The surface covered by this 63-residue minibinder combines a helical stretch, parts of several strands and the neighbouring loops of its target, an Activator of Hsp90 ATPase homologue 1/2-like C-terminal domain-containing protein. All structures and binding effects here are computed estimates that would need testing by experiment.

Target sequence: MTSSPIIRDTLTFERKIPATPDVVWRAYMDPSARAIWSVPAGEALVFDRTDFRPGGRDEYRCGPIDSLPFHGVVDYLHIASSALIVHTDTVTTNGDLLAAALLTWEFTDDHDGYTTVKVTNQVTSFVGDSMIEGHRNGHLKALSQLEDFVLFNRTEPRT

Starting binder sequence: MTELELSYKYLIEMKEKLVEAIENGDPIEKVKRQKALYLYHKIDFNNVLAEEIEKRIERGEIN

Co-folded model of the target and the binder:
């Protein structure tokens, strides 16, 4: 069996969210929050390990909700609280490598009650260009859902 | 090519590859991998389609 072609791309996404960097940051750093906003309808994400710190590692299963066929590993390289996250992401299924990436998340205080979130994803696909398009669509939806999640939590009572 | 057309194209490609893997009697690991990719692209297309419908409703192009 021959391997699929290796495809590389750099994907960039940006969303202006009506919350301060600290509020948006908490939605990222909390694994239960991230499991909610980071996947589209029909998918789920389950963390098997989380360690959100420089040198820390997350391990997760995700994808179509009734099978979760994708397994991922995140290694955190750099974290500047409420400002910057640099991490890797390696995705496999049944032990086969699908994609490997370096992600940079920037949280910029716009000083008007808004945060600009910018995501840069430098990805290598081992299964052709369809995985790149899926990543593009996934990031666009995830940023929209992050905004929705943050807006919902702004109305929650503090306890 | 539009995002809707492209996501549909990839869904069909993954479906065809899954059917081919089954008909060729490919190893179970390849069939499972291709099934995972097919289901992933099915969900991706459905979400892209849902977004396109919402955009057209907002623009008054459908009711």
């Amino acid at each position: 069996m021959t391997s699929s072609p290796i495809i590389r791309d750099t994907l960039t996404f940006e969303r202006k969210i009506p919350a301060t960097p600290d509020v948006v940051w908490r939605a990222y750093m909390d694994p239960s929050a991230r499991a909610i906003w980071s996947v589209p309808a029909g998918e789920a994400l389950v963390f098997d390990r989380t360690d959100f710190r420089p040198g820390g590692r997350d391990e997760y299963r995700c994808g179509p909700i009734d099978s979760l066929p994708f397994h991922g590993v995140v290694d955190y390289l750099h974290i500047a609280s409420s400002a910057l996250i640099v991490h890797t992401d390696t995705v496999t299924t049944n032990g086969d490598l699908l994609a490997a990436a370096l992600l940079t998340w920037e949280f910029t205080d716009d000083h008007d009650g808004y945060t600009t979130v910018k995501v840069t994803n430098q990805v290598t696909s081992f299964v052709g260009d369809s995985m790149i398009e899926g990543h593009r669509n996934g990031h666009l939806k995830a940023l929209s859902q992050l905004e929705d999640f943050v807006l919902f939590n702004r109305t929650e009572p503090r306890t | 090519m539009t995002e809707l057309e492209l996501s549909y194209k990839y869904l069909i490609e993954m479906k065809e590859k899954l059917v081919e893997a089954i008909e060729n009697g490919d190893p179970i690991e390849k069939v499972k991998r291709q099934k995972a990719l097919y289901l992933y692209h099915k969900i991706d297309f459905n979400n892209v389609l849902a977004e396109e419908i919402e955009k057209r409703i907002e623009r008054g192009e459908i009711n």

Binder helix 1 lies against the target's helical residues D129, S130, E133 and N137. Helix 2 meets the same stretch and extends over target strand residues F70, T93 and D96 and the loops around A41 and P64. Each candidate is compared with the parent sequence, the best design up to that point.

## Candidate 1: positions 41 and 47

Changing H to F at position 41 and N to A at position 47 is expected to reduce affinity. In the parent's helix 2, H41 hydrogen bonds to target S130, and N47 to the backbone of target A41. Neither new side chain can make such a bond, which may explain the loss, but the candidate cannot be placed reliably and the two effects are not separated.

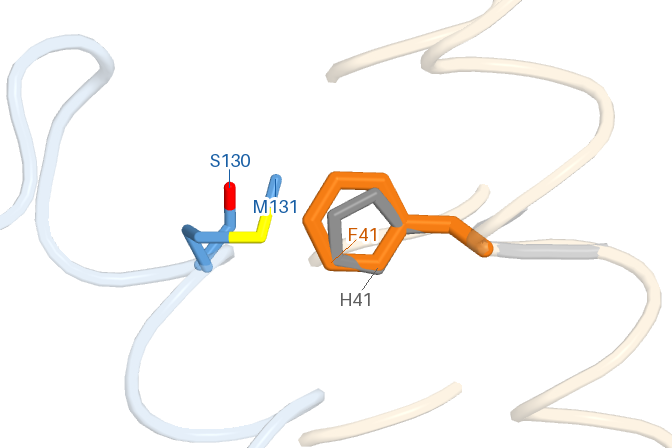
H to F at position 41, overlaid on the parent's pose near target S130 and M131, with the old side chain gray, the new one orange and target residues blue. Only one of the repeated predictions is pictured each time, with dashes for its possible hydrogen bonds; the discussion ignores those that don't recur across predictions.

## Candidate 2: positions 32 and 40

With K to E at position 32 and Y to F at position 40, the modelled interaction is essentially unchanged. Position 32 gives up only a marginal contact with target N94. F40 loses the hydrogen bond to the target G134 backbone, but still rests against F70 and G134 and adds E43, suggesting that the hydroxyl is dispensable. Neither mutation is kept.

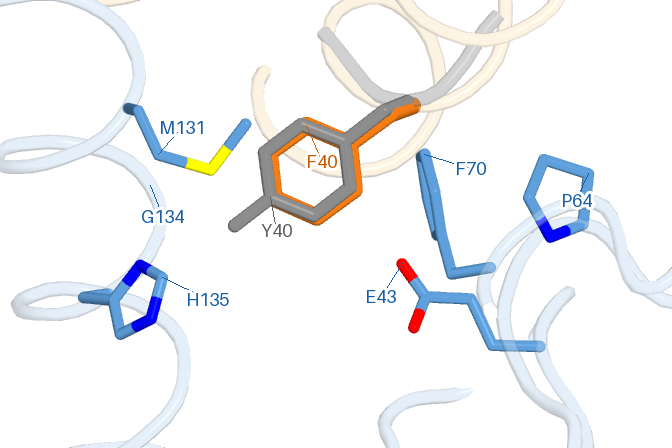
Y to F at position 40, among target E43, F70 and G134.

## Candidate 3: positions 30 and 43

A candidate with K to L at position 30 and I to L at position 43 is less likely to bind, by the model. K30 only grazes target M1, whereas I43 fits against target loop residues G42, E43 and P64. Leucine's different branching may suit those loops poorly, although the new arrangement is uncertain and either mutation could be responsible.

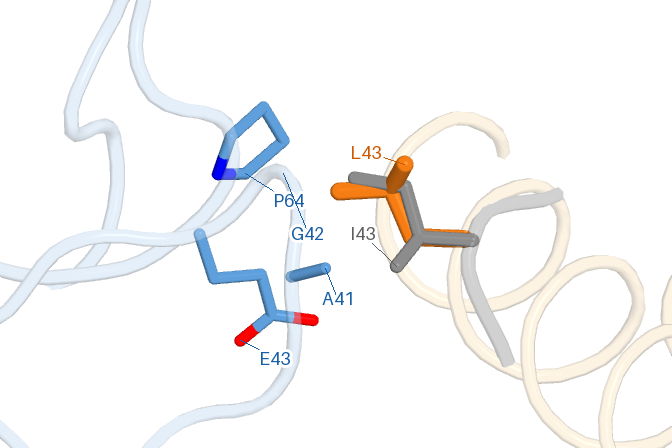
I to L at position 43, beside target G42, E43 and P64.

## Candidate 4: positions 36 and 44

The modelled interaction gets weaker with A to M at position 36 and D to V at position 44. A36 sits against target P69 and F70, and D44 hydrogen bonds to target N137. Methionine may crowd the first site, and valine cannot supply the bond at the second. Without a dependable structure, both explanations remain open.

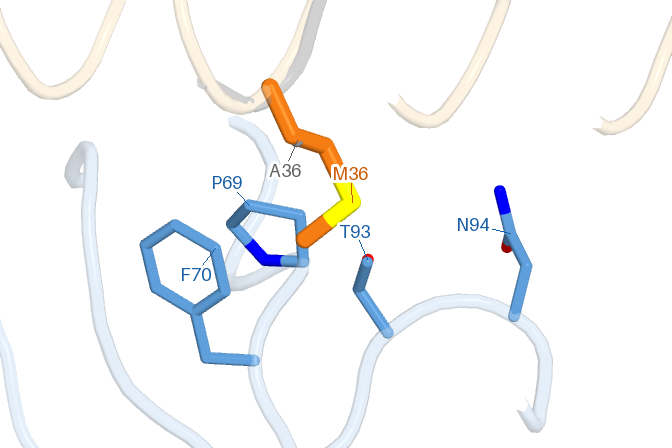
A to M at position 36, overlaid on the parent's pose near target P69, F70 and T93.

## Candidate 5: position 39

Mutating L to Y at position 39 is expected to leave affinity about the same. Both side chains lean on target P64 from helix 2, and the larger ring finds no additional partner. The proline seems to accept either an aliphatic or an aromatic neighbour. The parent sequence keeps L39.

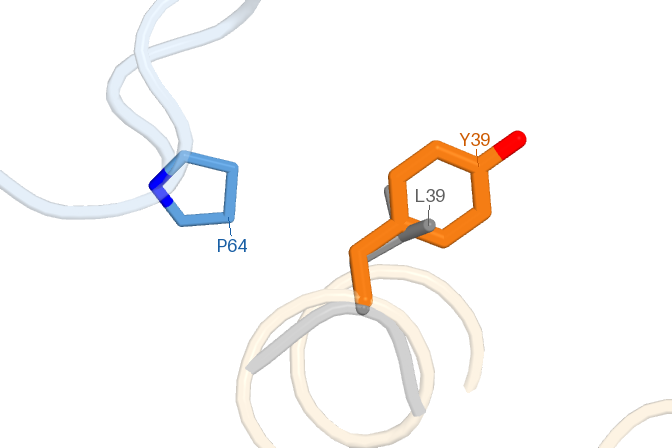
L to Y at position 39, next to target P64.

## Candidate 6: positions 10 and 37

Together, Y to E at position 10 and L to M at position 37 weaken the modelled interaction. Y10 on helix 1 covers target D129, S130 and E133 and hydrogen bonds to D129, while L37 on helix 2 contacts target V127. Glutamate removes the ring and brings negative charge toward two acidic residues. That is a plausible cause, but the complex is poorly defined and M37 may contribute.

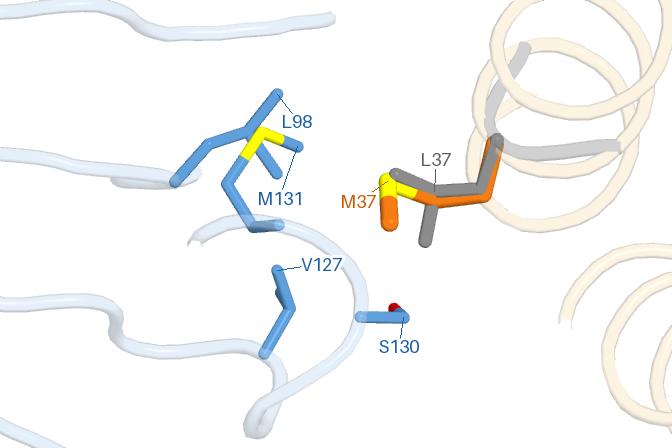
L to M at position 37, overlaid on the parent's pose near target L98, V127 and M131.

## Candidate 7: position 14

The mutation M to E at position 14 is expected to enhance affinity. Methionine on helix 1 scarcely reaches target S130, whereas glutamate hydrogen bonds to it, probably a better match for this small polar residue. Meanwhile, binder H41 shifts its hydrogen bond to the S130 backbone, and binder E13 comes near the like-charged target D129, apparently at a tolerable cost. E14 is carried forward.

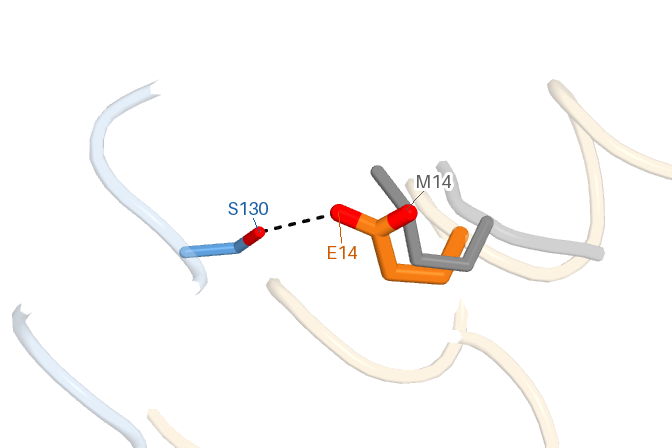
M to E at position 14, beside target S130.

## Candidate 8: position 6

With L to N at position 6, the design is less likely to bind, by the model. L6 on helix 1 lies against target E133, whose side chain offers nonpolar carbons as well as a charged tip. The polar asparagine probably covers these less well, though no reliable binding geometry emerges to confirm it.

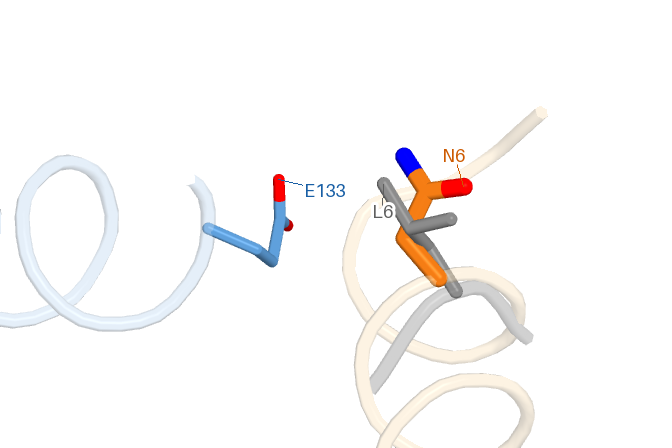
L to N at position 6, next to target E133.

## Candidate 9: position 36

Substituting A to E at position 36 is expected to reduce affinity sharply. Alanine's methyl group nestles against target P69 and F70, while the glutamate variant has no well-defined placement. A longer, charged side chain probably fits badly against these nonpolar rings. Limited room here would also agree with candidate 4.

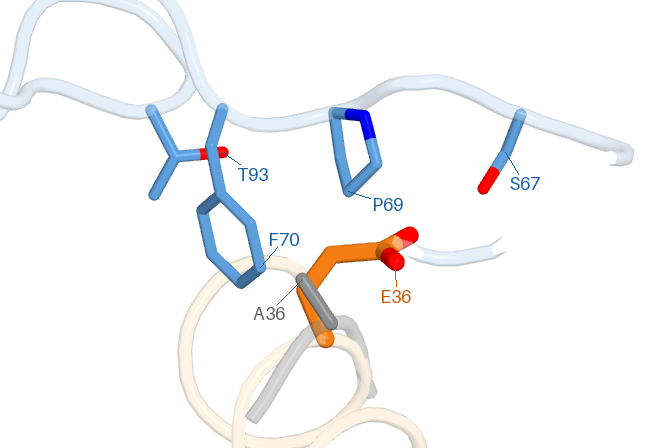
A to E at position 36, among target S67, P69, F70 and T93.

## Candidate 10: position 3

The modelled interaction gets much stronger with E to Q at position 3. E3, near the start of helix 1, only brushes target N137 and L140 in the parent. Q3 settles against N137 and hydrogen bonds to it, plausibly because an amide can donate as well as accept such bonds. Binder H41 loses its bond to the target S130 backbone. Q3 joins E14 in the parent sequence.

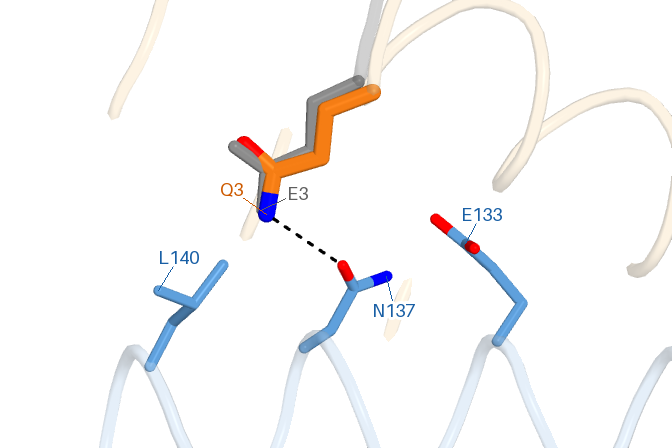
E to Q at position 3, with target E133, N137 and L140.

## Candidate 11: position 37

Changing L to F at position 37 makes binding far less likely, by the model. In the current parent, L37 fits against target L98 and V127. Phenylalanine is also hydrophobic, so its bulk and rigid shape are the likelier problem, although the variant's position on the target is unresolved.

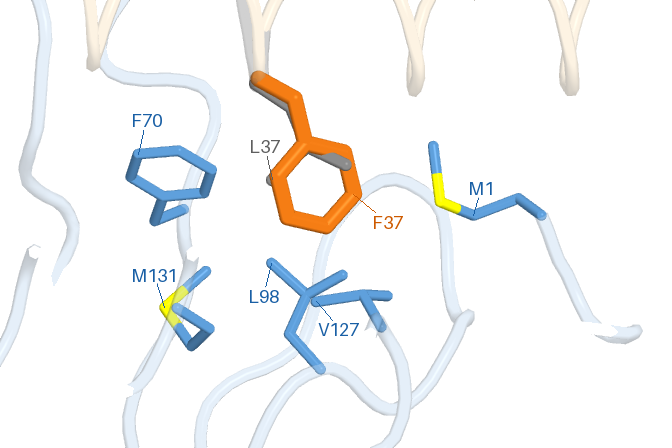
L to F at position 37, overlaid on the parent's pose near target F70, L98, V127 and M131.

## Candidate 12: positions 29 and 33

Combining E to R at position 29 with R to K at position 33 is expected to enhance affinity. E29 skims target N94, and R29 only skims N94 and D96. K33 still contacts target T93 and D96, but lacks arginine's salt bridge to D96 and its contact with L98. These contacts do not explain the gain, though a more positive helix 2 may suit the acidic D96. Both mutations are carried forward, with neither credited alone.

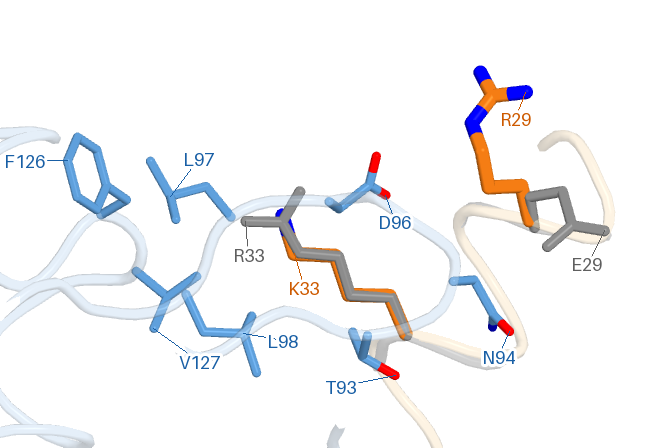
R to K at position 33 and E to R at position 29, near target T93, N94, D96 and L98.

## Candidate 13: position 47

After N to H at position 47, the modelled interaction gets weaker. Histidine keeps the hydrogen bond to the target A41 backbone and adds packing against P40 and A41, while binder E51 gains a salt bridge to target K141. However, binder L37 loses contact with target L98 and V127. The larger residue may shift helix 2 away from that hydrophobic patch.

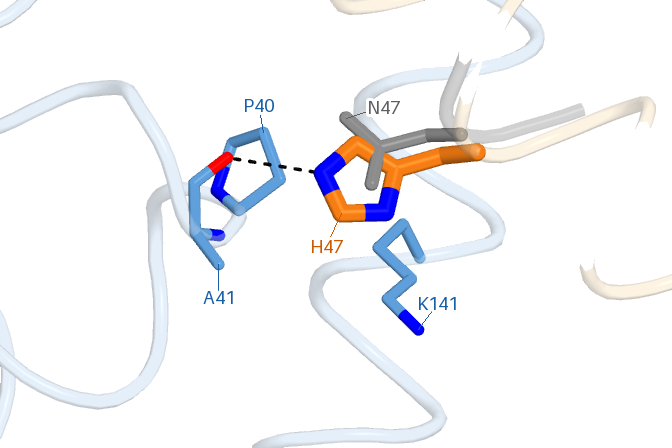
N to H at position 47, with target P40, A41 and K141.

## Candidate 14: position 40

A large drop in affinity is expected from Y to K at position 40. Y40 lies against target E43, F70 and G134 and bonds to the G134 backbone, whereas the lysine variant cannot be positioned with confidence. Since phenylalanine is tolerated in candidate 2, the likely cause is trading an aromatic ring for a flexible, charged chain.

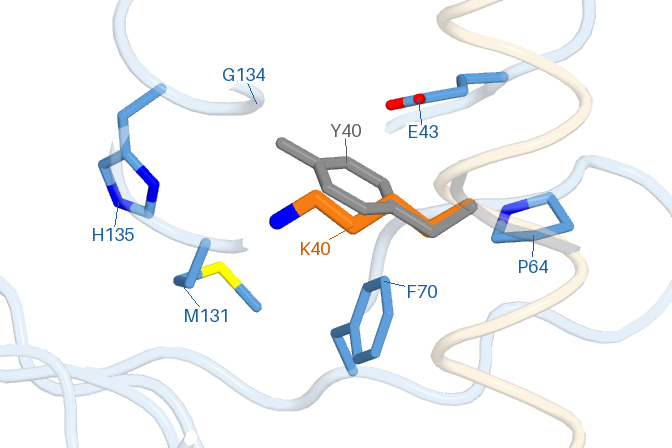
Y to K at position 40, overlaid on the parent's pose near target E43, F70 and G134.

## Candidate 15: positions 29 and 63

With R to K at position 29 and N to Q at position 63, the design is about as likely to bind as its parent, by the model. K29 turns arginine's glancing contacts into packing against target N94 and a salt bridge with D96, without evident benefit. The binder's terminal residue 63 makes no lasting target contact in either form. Neither mutation is retained.

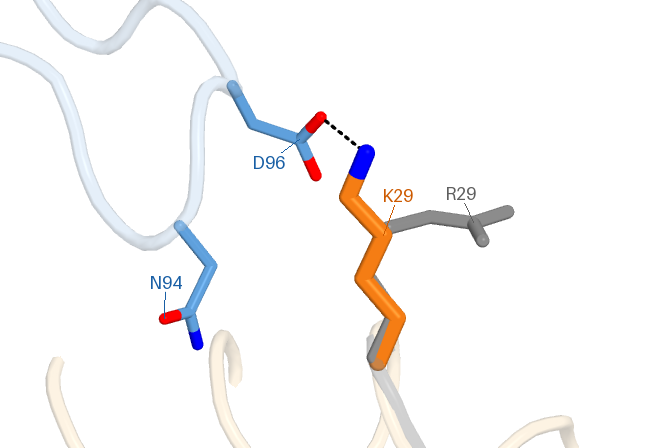
R to K at position 29, beside target N94 and D96.

## Candidate 16: position 47

On its own, N to A at position 47 is expected to reduce affinity. Alanine loses the hydrogen bond to the target A41 backbone and makes no stable contact in its place. The bond therefore appears useful, although the histidine variant shows that keeping it is not sufficient.

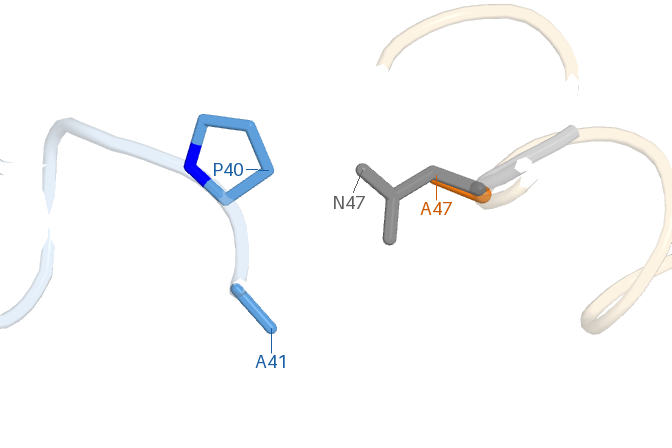
N to A at position 47, near target P40 and A41.

## Final design and target preferences

The best design overall is candidate 12, which carries Q3, E14, R29 and K33. Its modelled interaction is much stronger than that of the starting binder, and its interface is predicted with confidence.

Final binder sequence: MTQLELSYKYLIEEKEKLVEAIENGDPIRKVKKQKALYLYHKIDFNNVLAEEIEKRIERGEIN

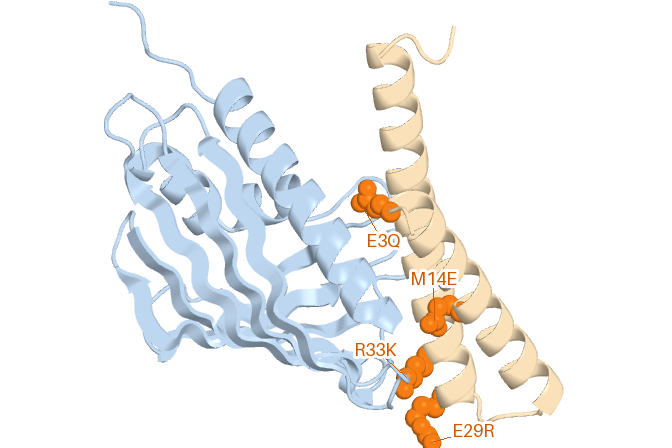
The final complex, with the target pale blue, the binder pale orange and side chains that differ from the start as orange spheres.

On binder helix 1, the predictions favor hydrogen bonding partners for the target's helical stretch: glutamine at position 3 for N137 and glutamate at position 14 for S130. Between them, binder L6 and Y10 cover the surface around target E133, although the evidence for Y10 comes from a paired mutation.

On helix 2, they favor closely fitted packing: a small residue at position 36 against target P69 and F70, leucine at position 37 against L98 and V127, and an aromatic ring at position 40 against F70 and G134. A compact asparagine at position 47 suits the target A41 backbone. Binder H41, I43 and D44 are reasonable to keep, though each is changed only alongside another residue, and R29 and K33 are favored as a pair. Position 39 accepts leucine or tyrosine.

The predictions argue against glutamate at position 36, lysine at 40, phenylalanine at 37, asparagine at 6, and histidine or alanine at 47. They also give no consistent reward for added salt bridges, favoring instead well-placed hydrogen bonds around undisturbed hydrophobic contacts.